Biochemist: How does a small helical binder hold on to a surface where exposed leucines lie among charged side chains? It has to cover the greasy parts without stranding the charges. The target here is a bacterial NADPH-dependent FMN reductase, and the minibinder has 63 residues.

The target sequence is: MKKILVFGASNSKNSINQKLAEYAASLIPDSNNTILDINNFEMPIYSIDRENKDGIHPLAYKFKKIVKEHDALIISLAEHNGSYTVAFKNIFDWISRINDGSLWYDKPVLLLSTSPGARGARTILNMAKITFSMLSKGEIISFSLPEFDKNFEDGNGIVDELLRNELKLCVKQFIEII

The starting binder is: MTTNEQIAQTEGQIEDVEAQIRAALGAGDEEESERLIRLLRRLDSKLDRLLPRAAFEQFRRGE

This is the structural model for those sequences.
């Protein structure tokens, strides 16, 4: 049984990206999913001065240990002004200082995004595919869900037939590489 | 071919493929629908590379 780490890369309490990540995880048969809340990894904003004074933050080590204990990741990205949320970027910056292995330890990633808008946070999704591929050898399968309010219903998941089958194909491909 | 012409061509290809996907799904043809979805994803990637980089979403409440 594969262990899959699942989170939305947003600190919003009712994150639509958390919902999409959980939905995608639910499509995997016979997996052991850990649903992570990145609000548990709130750290001071990364700076070299903080690292020099106090070392790498303990929550960064905890986060990377959790990643290491899993076989694959499902991450759904929120787009804030063309980039990551500050909450996720800060975790990313802190864990990047740990020299015990590559980003995500080269594990496969199902990399998602969604937003209320027509672009479905595609700009940050496309940038992250490049960044993660430069920092990890693990394969990345990606999918963007536009217009979350229209296309997603709590309890039912993606309601548009075409979008639902696109994600199902992405999940099928992801299962084949984990 | 100009970038704008390539964008228009790719958008037309996407529309055609989307219609074919819906037809394949309606017919229960899983193999054909999967083949067409893979094609759609390649066309979407091509379109993303052609579009201006200035496009992005400002965030809204609840994201």
């Amino acid at each position: 049984m594969k262990k899959i780490l699942v989170f939305g890369a947003s600190n919003s309490k009712n994150s639509i990206n958390q919902k999409l990540a959980e939905y995608a995880a639910s499509l995997i048969p016979d997996s052991n999913n850990t649903i992570l809340d990145i609000n548990n990894f709130e750290m001071p904003i990364y700076s070299i001065d903080r690292e020099n004074k106090d070392g790498i933050h303990p929550l960064a080590y905890k986060f990377k240990k959790i990643v290491k204990e899993h076989d694959a990741l499902i991450i759904s990205l929120a787009e804030h002004n063309g980039s990551y949320t500050v909450a996720f970027k800060n975790i990313f910056d802190w864990i990047s200082r740990i020299n015990d292995g590559s980003l995500w330890y080269d594990k496969p990633v199902l990399l998602l995004s969604t937003s209320p808008g027509a672009r479905g946070a595609r700009t940050i999704l496309n940038m992250a595919k490049i960044t993660f591929s430069m920092l990890s050898k693990g394969e990345i399968i990606s999918f963007s869900l536009p217009e979350f309010d229209k296309n997603f219903e709590d309890g039912n998941g993606i309601v548009d037939e075409l979008l639902r089958n696109e994600l199902k194909l992405c999940v099928k491909q992801f299962i084949e590489i984990i | 071919m100009t970038t704008n012409e390539q964008i228009a061509q790719t958008e037309g290809q996407i529309e055609d493929v989307e219609a074919q996907i819906r037809a394949a799904l309606g017919a229960g043809d899983e193999e054909e629908s999967e083949r067409l979805i893979r094609l759609l994803r390649r066309l979407d990637s091509k379109l993303d590379r052609l579009l201006p980089r200035a496009a992005f979403e400002q965030f809204r409440r609840g994201e």

Structural biologist: The structures are computed, and every effect on binding is a judgment drawn from a prediction model's rating of the interface, with nothing measured. At the start, the binder's first helix lays Glu18 and Arg22 against target Leu162, and Leu25 against target Glu161 and Asn165. Its second helix covers target Leu169 with Glu34, Ile37 and Arg38, while binder Asp48 pairs with target Arg122. The binder's C-terminal stretch reaches another patch, around target Asn81 and Arg119.

Biochemist: What does R60L do, near that C-terminal end?

Structural biologist: It is expected to help. Binder Arg60 only grazes target Pro116, and the leucine has no lasting partner. The binder shifts its placement, however, and its Arg41 comes to rest against target Cys170. The benefit may come from that repositioning, since the leucine's own contacts don't explain it. This variant becomes the current lead.

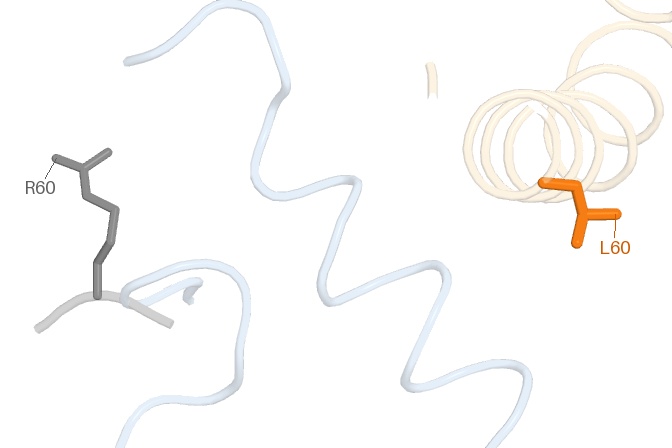
R60L, with the old binder laid onto the new pose, the old side chain gray and the new one orange; target residues, blue in close-ups, are too distant to draw here. Here and below, any dashes link polar atoms that lie close in one sampled model; a bond that most other predictions lack is treated as absent in the text.

Biochemist: How about L25R, in the first helix?

Structural biologist: That variant ranks far worse than the current lead. Binder Leu25 lies against target Glu161 and Asn165, and with arginine there the model cannot place the binder reliably. A positive charge beside a glutamate looks attractive on paper, but my inference is that the compact, nonpolar shape of leucine matters more.

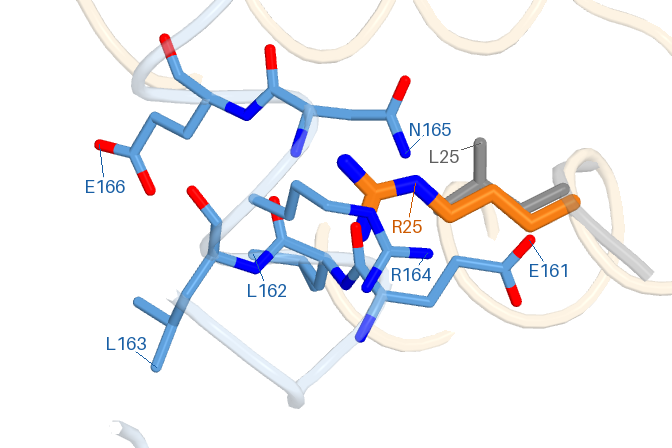
L25R laid onto the earlier design's pose, with target residues including Glu161, Leu162 and Asn165.

Biochemist: What happens with E34A, in the second helix?

Structural biologist: It is predicted to be damaging. Binder Glu34 forms a salt bridge with target Lys172, whereas alanine has no charge and only brushes target Leu169. Binder Arg38 also loses its packing on target Leu169, and binder Arg41 its contact with target Cys170. Arg38 is no longer near the like charge of Lys172, but that apparently doesn't compensate. Glu34 stays.

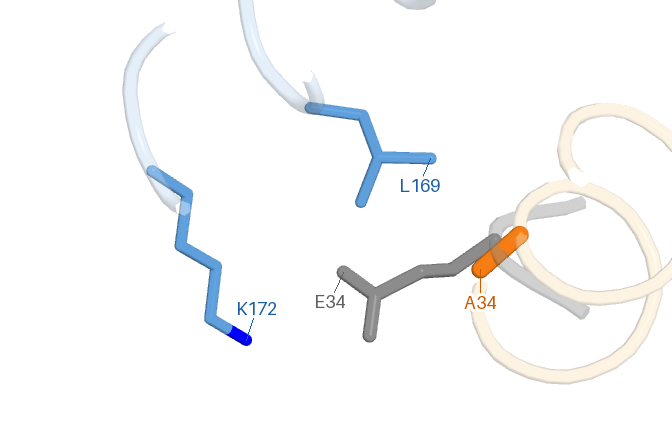
E34A, shown with target Leu169 and Lys172.

Biochemist: And R22I, next to the target's Leu162?

Structural biologist: By the model, it is less likely to bind. Binder Arg22 does two jobs, pairing with target Asp160 and lying against Leu162. Isoleucine only skims target Glu161 and Leu162, and farther away, binder Arg41 loses its salt bridge to target Glu166 and its contact with Cys170. Arginine's long stem and charged tip probably suit this mixed patch better than a short hydrophobe, so it is kept.

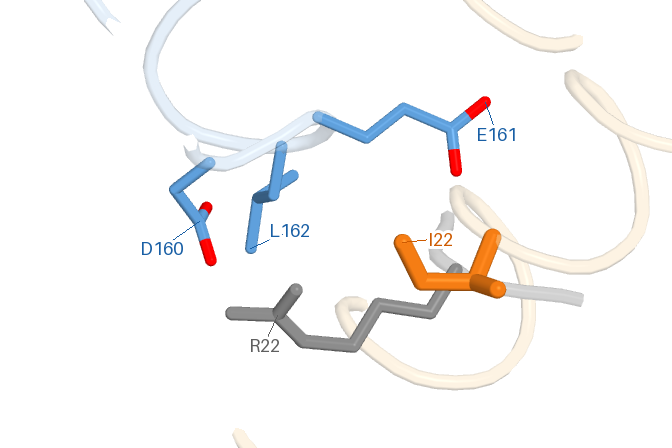
R22I beside target Asp160, Glu161 and Leu162.

Biochemist: What does L25E give?

Structural biologist: A variant that is far inferior by the score. Leucine's packing against target Glu161 and Asn165 gives way to a complex with no dependable arrangement. Putting a carboxylate beside Glu161 could be repulsive, but arginine also fares badly, so losing the leucine is the simpler explanation.

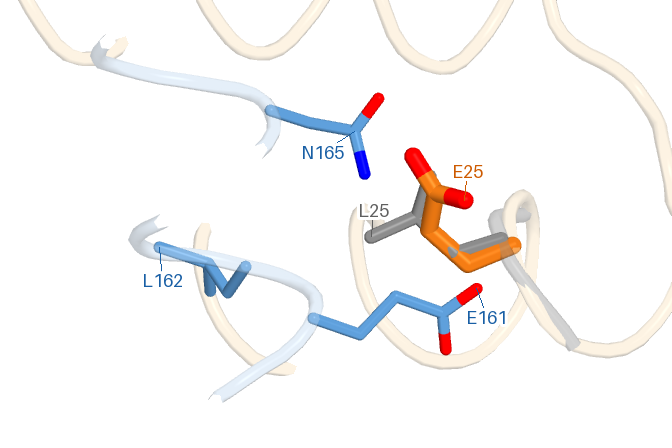
L25E laid onto the earlier design's pose, with target Glu161, Leu162 and Asn165.

Biochemist: And lysine there, L25K?

Structural biologist: It is expected to hurt badly. The binder's placement is again uncertain, so I have no new contacts to describe. Lysine does have a hydrocarbon stem, but a flexible chain ending in a charge seems a poor replacement for branched leucine against target Glu161 and Asn165.

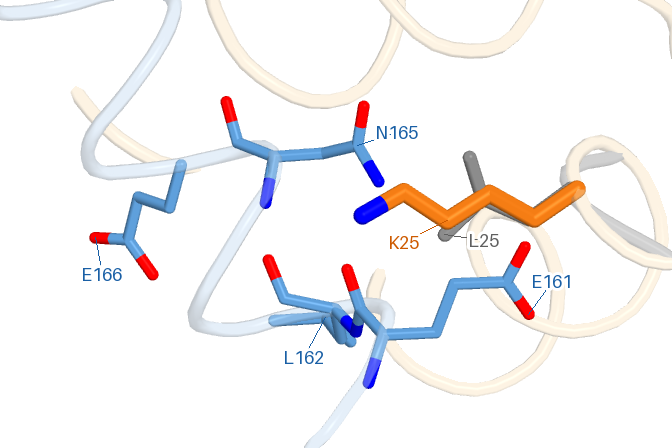
L25K laid onto the earlier design's pose, near target Glu161, Leu162, Asn165 and Glu166.

Biochemist: How does Q58A fare, late in the second helix?

Structural biologist: It ranks better. Neither binder Gln58 nor the alanine keeps a consistent contact with the target, and binder Arg41 loses its packing on target Cys170, so the contacts don't account for the gain. Alanine generally favors helices, which might contribute. The current lead now carries R60L and Q58A.

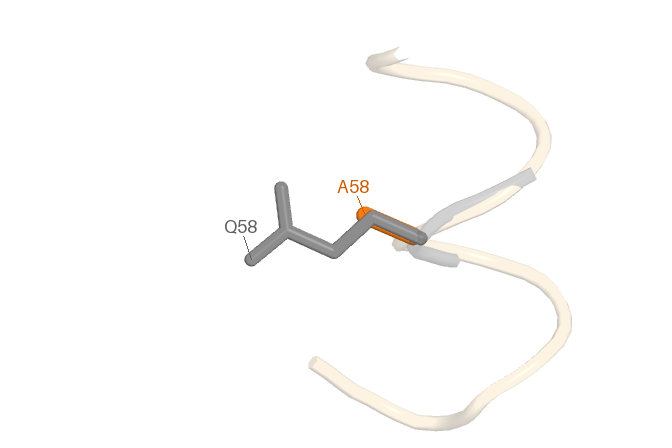
Q58A, with the old binder laid onto the new pose and no target residue near enough to draw.

Biochemist: Binder Asp44 sits near the target's Glu166. What about D44A?

Structural biologist: That is predicted to be severely damaging. It removes a close approach of two negative charges, but alanine hardly reaches target Arg122. On the other helix, binder Arg22 loses both its salt bridge to target Asp160 and its packing on Leu162. I infer that position 44 needs more side chain than a methyl group to keep the binder seated.

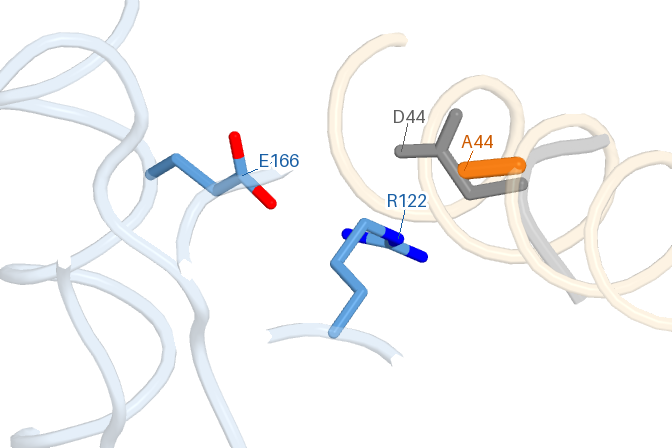
D44A, shown with target Arg122 and Glu166.

Biochemist: R38K keeps the charge. How does it compare?

Structural biologist: It ranks worse than the current lead. Binder Arg38 rests on target Leu169, and so does the lysine, so the contacts leave the difference unexplained. The broad, flat guanidinium group may cover that surface better than an amine does. Arg38 is retained.

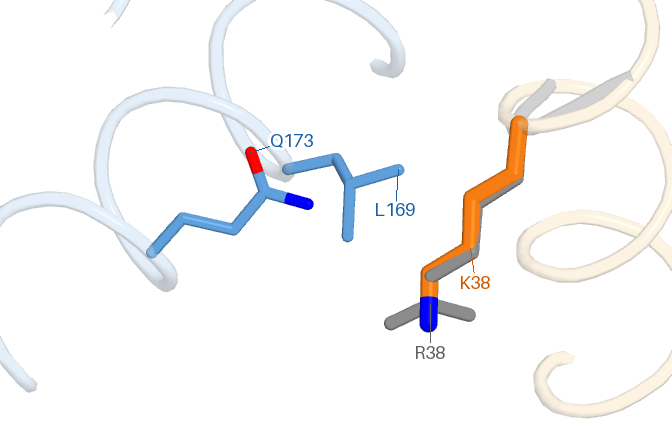
R38K beside target Leu169 and Gln173.

Biochemist: What of L51Q, farther along that helix?

Structural biologist: The substitution is expected to hurt. Binder Leu51 makes glancing contact with target Arg119, while glutamine finds no regular partner. That is little contact to lose, so it may not be the whole reason. The current lead keeps its leucine.

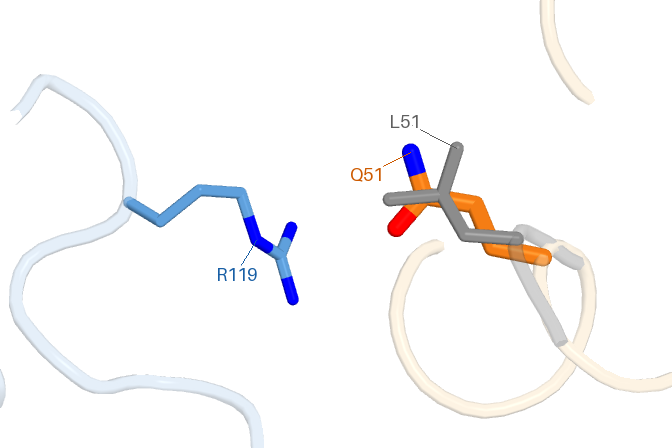
L51Q, shown with target Arg119.

Biochemist: What does L40Y do, in the middle of the second helix?

Structural biologist: It makes the design more likely to bind, by the model. Binder Leu40 only just reaches target Leu162 and Glu166, whereas tyrosine settles against Glu166. Binder Asp44 also ceases to sit close to that glutamate's like charge. The larger side chain plausibly fills a gap, with a hydroxyl suited to the polar surroundings. L40Y joins R60L and Q58A in the current lead.

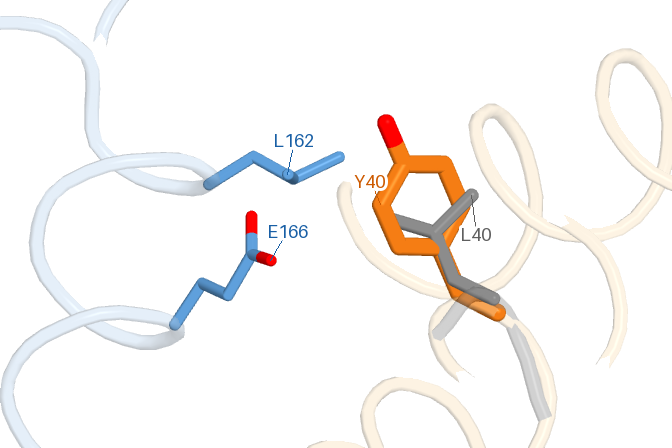
L40Y beside target Leu162 and Glu166.

Biochemist: On that background, how is L25N?

Structural biologist: By the score, it is far inferior. Where leucine lies against target Glu161 and Asn165, asparagine leaves the model without a trustworthy binding arrangement. It is neutral and fairly close to leucine in size, which suggests that the trouble at this position goes beyond charge to the loss of nonpolar surface.

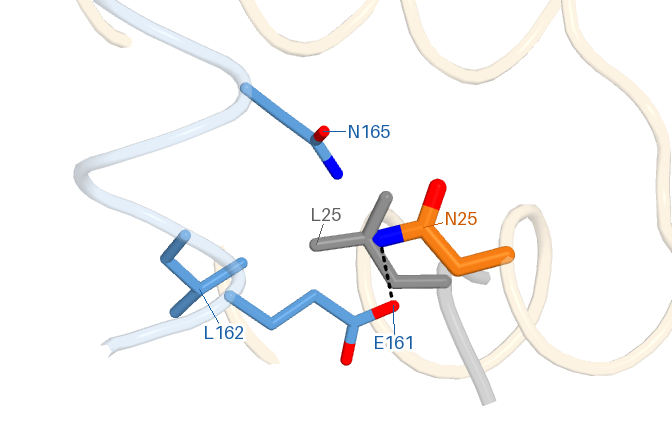
L25N, shown with target Glu161, Leu162 and Asn165.

Biochemist: And an aromatic ring, with L25Y?

Structural biologist: That ranks far worse. No convincing docked structure replaces the one in which leucine meets target Glu161 and Asn165. Tyrosine offers plenty of nonpolar surface, but it is longer, flatter and polar at the tip, so shape probably counts as well. Leu25 remains.

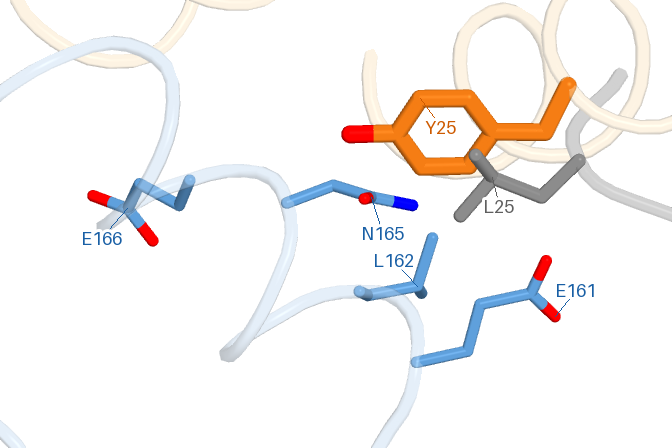
L25Y, shown with target Glu161, Leu162, Asn165 and Glu166.

Biochemist: What happens with D44M?

Structural biologist: It is predicted to be advantageous. In the current lead, which has Tyr40, binder Asp44 forms a salt bridge with target Arg122. Methionine packs against that arginine instead. Binder Asp48 gains packing on target Asn126, and binder Arg38 is no longer close to the like charge of target Lys172. A long, flexible side chain can apparently supply contact that alanine cannot, although the alanine variant has a different background. D44M is carried forward.

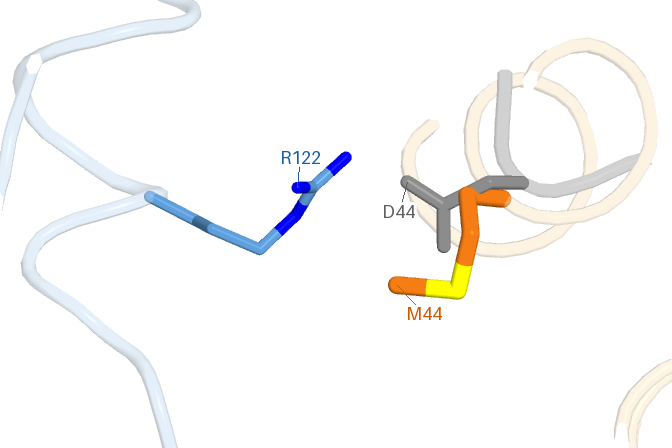
D44M beside target Arg122.

Biochemist: How does R22A fare?

Structural biologist: The model makes it far less likely to bind. Alanine can neither pair with target Asp160 nor offer arginine's long stem to target Leu162, and the binder's position becomes uncertain. Together with the isoleucine result, this suggests that reach and charge both matter here, though neither variant separates the two.

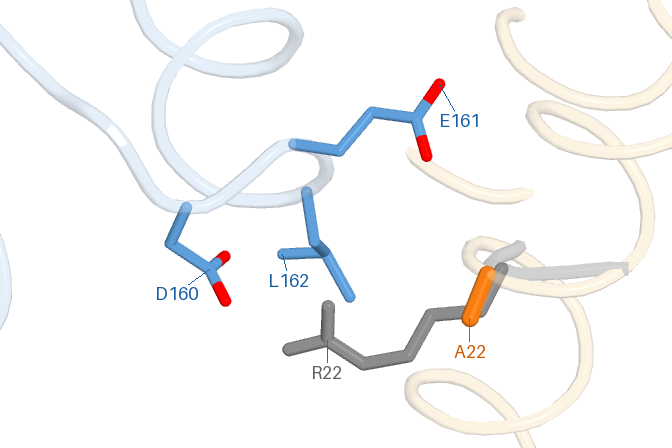
R22A laid onto the earlier design's pose, with target Asp160, Glu161 and Leu162.

Biochemist: What about Y40F?

Structural biologist: It is expected to hurt greatly. Binder Tyr40 now lies against both target Leu162 and Glu166, and with phenylalanine the model finds no reliable placement. Only the hydroxyl is removed, so that group seems important, perhaps because it makes the ring compatible with a charged neighborhood. No specific hydrogen bond from it is evident, so the contacts don't explain the size of the drop.

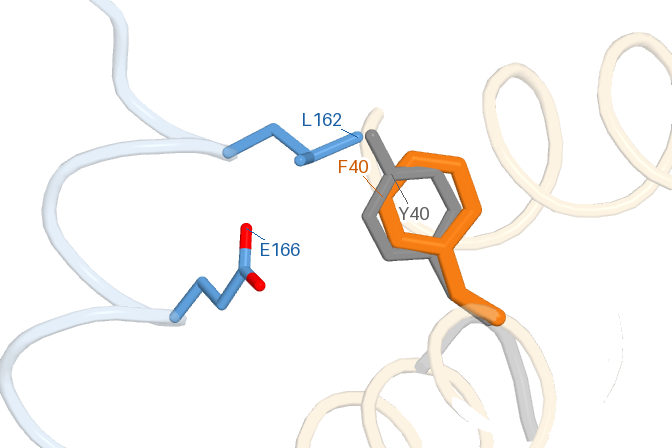
Y40F laid onto the earlier design's pose, with target Leu162 and Glu166.

Biochemist: Which design is best overall?

Structural biologist: The one combining L40Y, D44M, Q58A and R60L. It ranks far better than the start, and its interface is predicted with confidence.

Its sequence is: MTTNEQIAQTEGQIEDVEAQIRAALGAGDEEESERLIRLYRRLMSKLDRLLPRAAFEAFLRGE

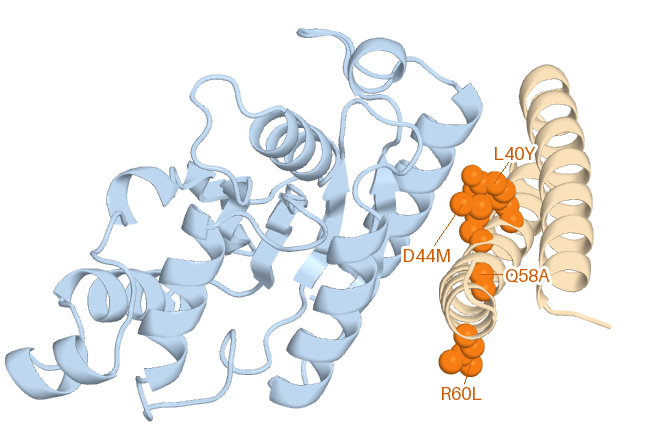
The whole final complex, with the target pale blue, the binder pale orange and the side chains that differ from the start as orange spheres.

Biochemist: So what does this target want from a binder?

Structural biologist: The predictions favor covering the target helix that runs from Glu161 to Gln173. Binder Glu18, Ile21, Arg22 and Tyr40 gather around target Leu162, while binder Glu34, Ile37 and Arg38 cover target Leu169. Binder position 25 favors leucine over every alternative examined, position 40 favors tyrosine with its hydroxyl, and position 38 favors arginine over lysine.

Around that packing, they favor matched charges: binder Arg22 with target Asp160, binder Glu34 with target Lys172, and binder Arg41 with target Glu166. Arg41 also hydrogen-bonds to the backbone of target Ser142. Target Arg122 takes packing from binder Met44 and a salt bridge from binder Asp48, which also hydrogen-bonds to target Asn126. Away from the main interface, the binder does better with Leu51, Ala58 and Leu60, for reasons that remain unclear.

The predictions argue against charged, polar or bulky replacements for binder Leu25, against shortening Arg22 or Glu34, and against cutting position 44 down to alanine. Even conservative substitutions deserve caution, because the side chains favored on this mixed surface often combine a nonpolar body with a particular polar tip.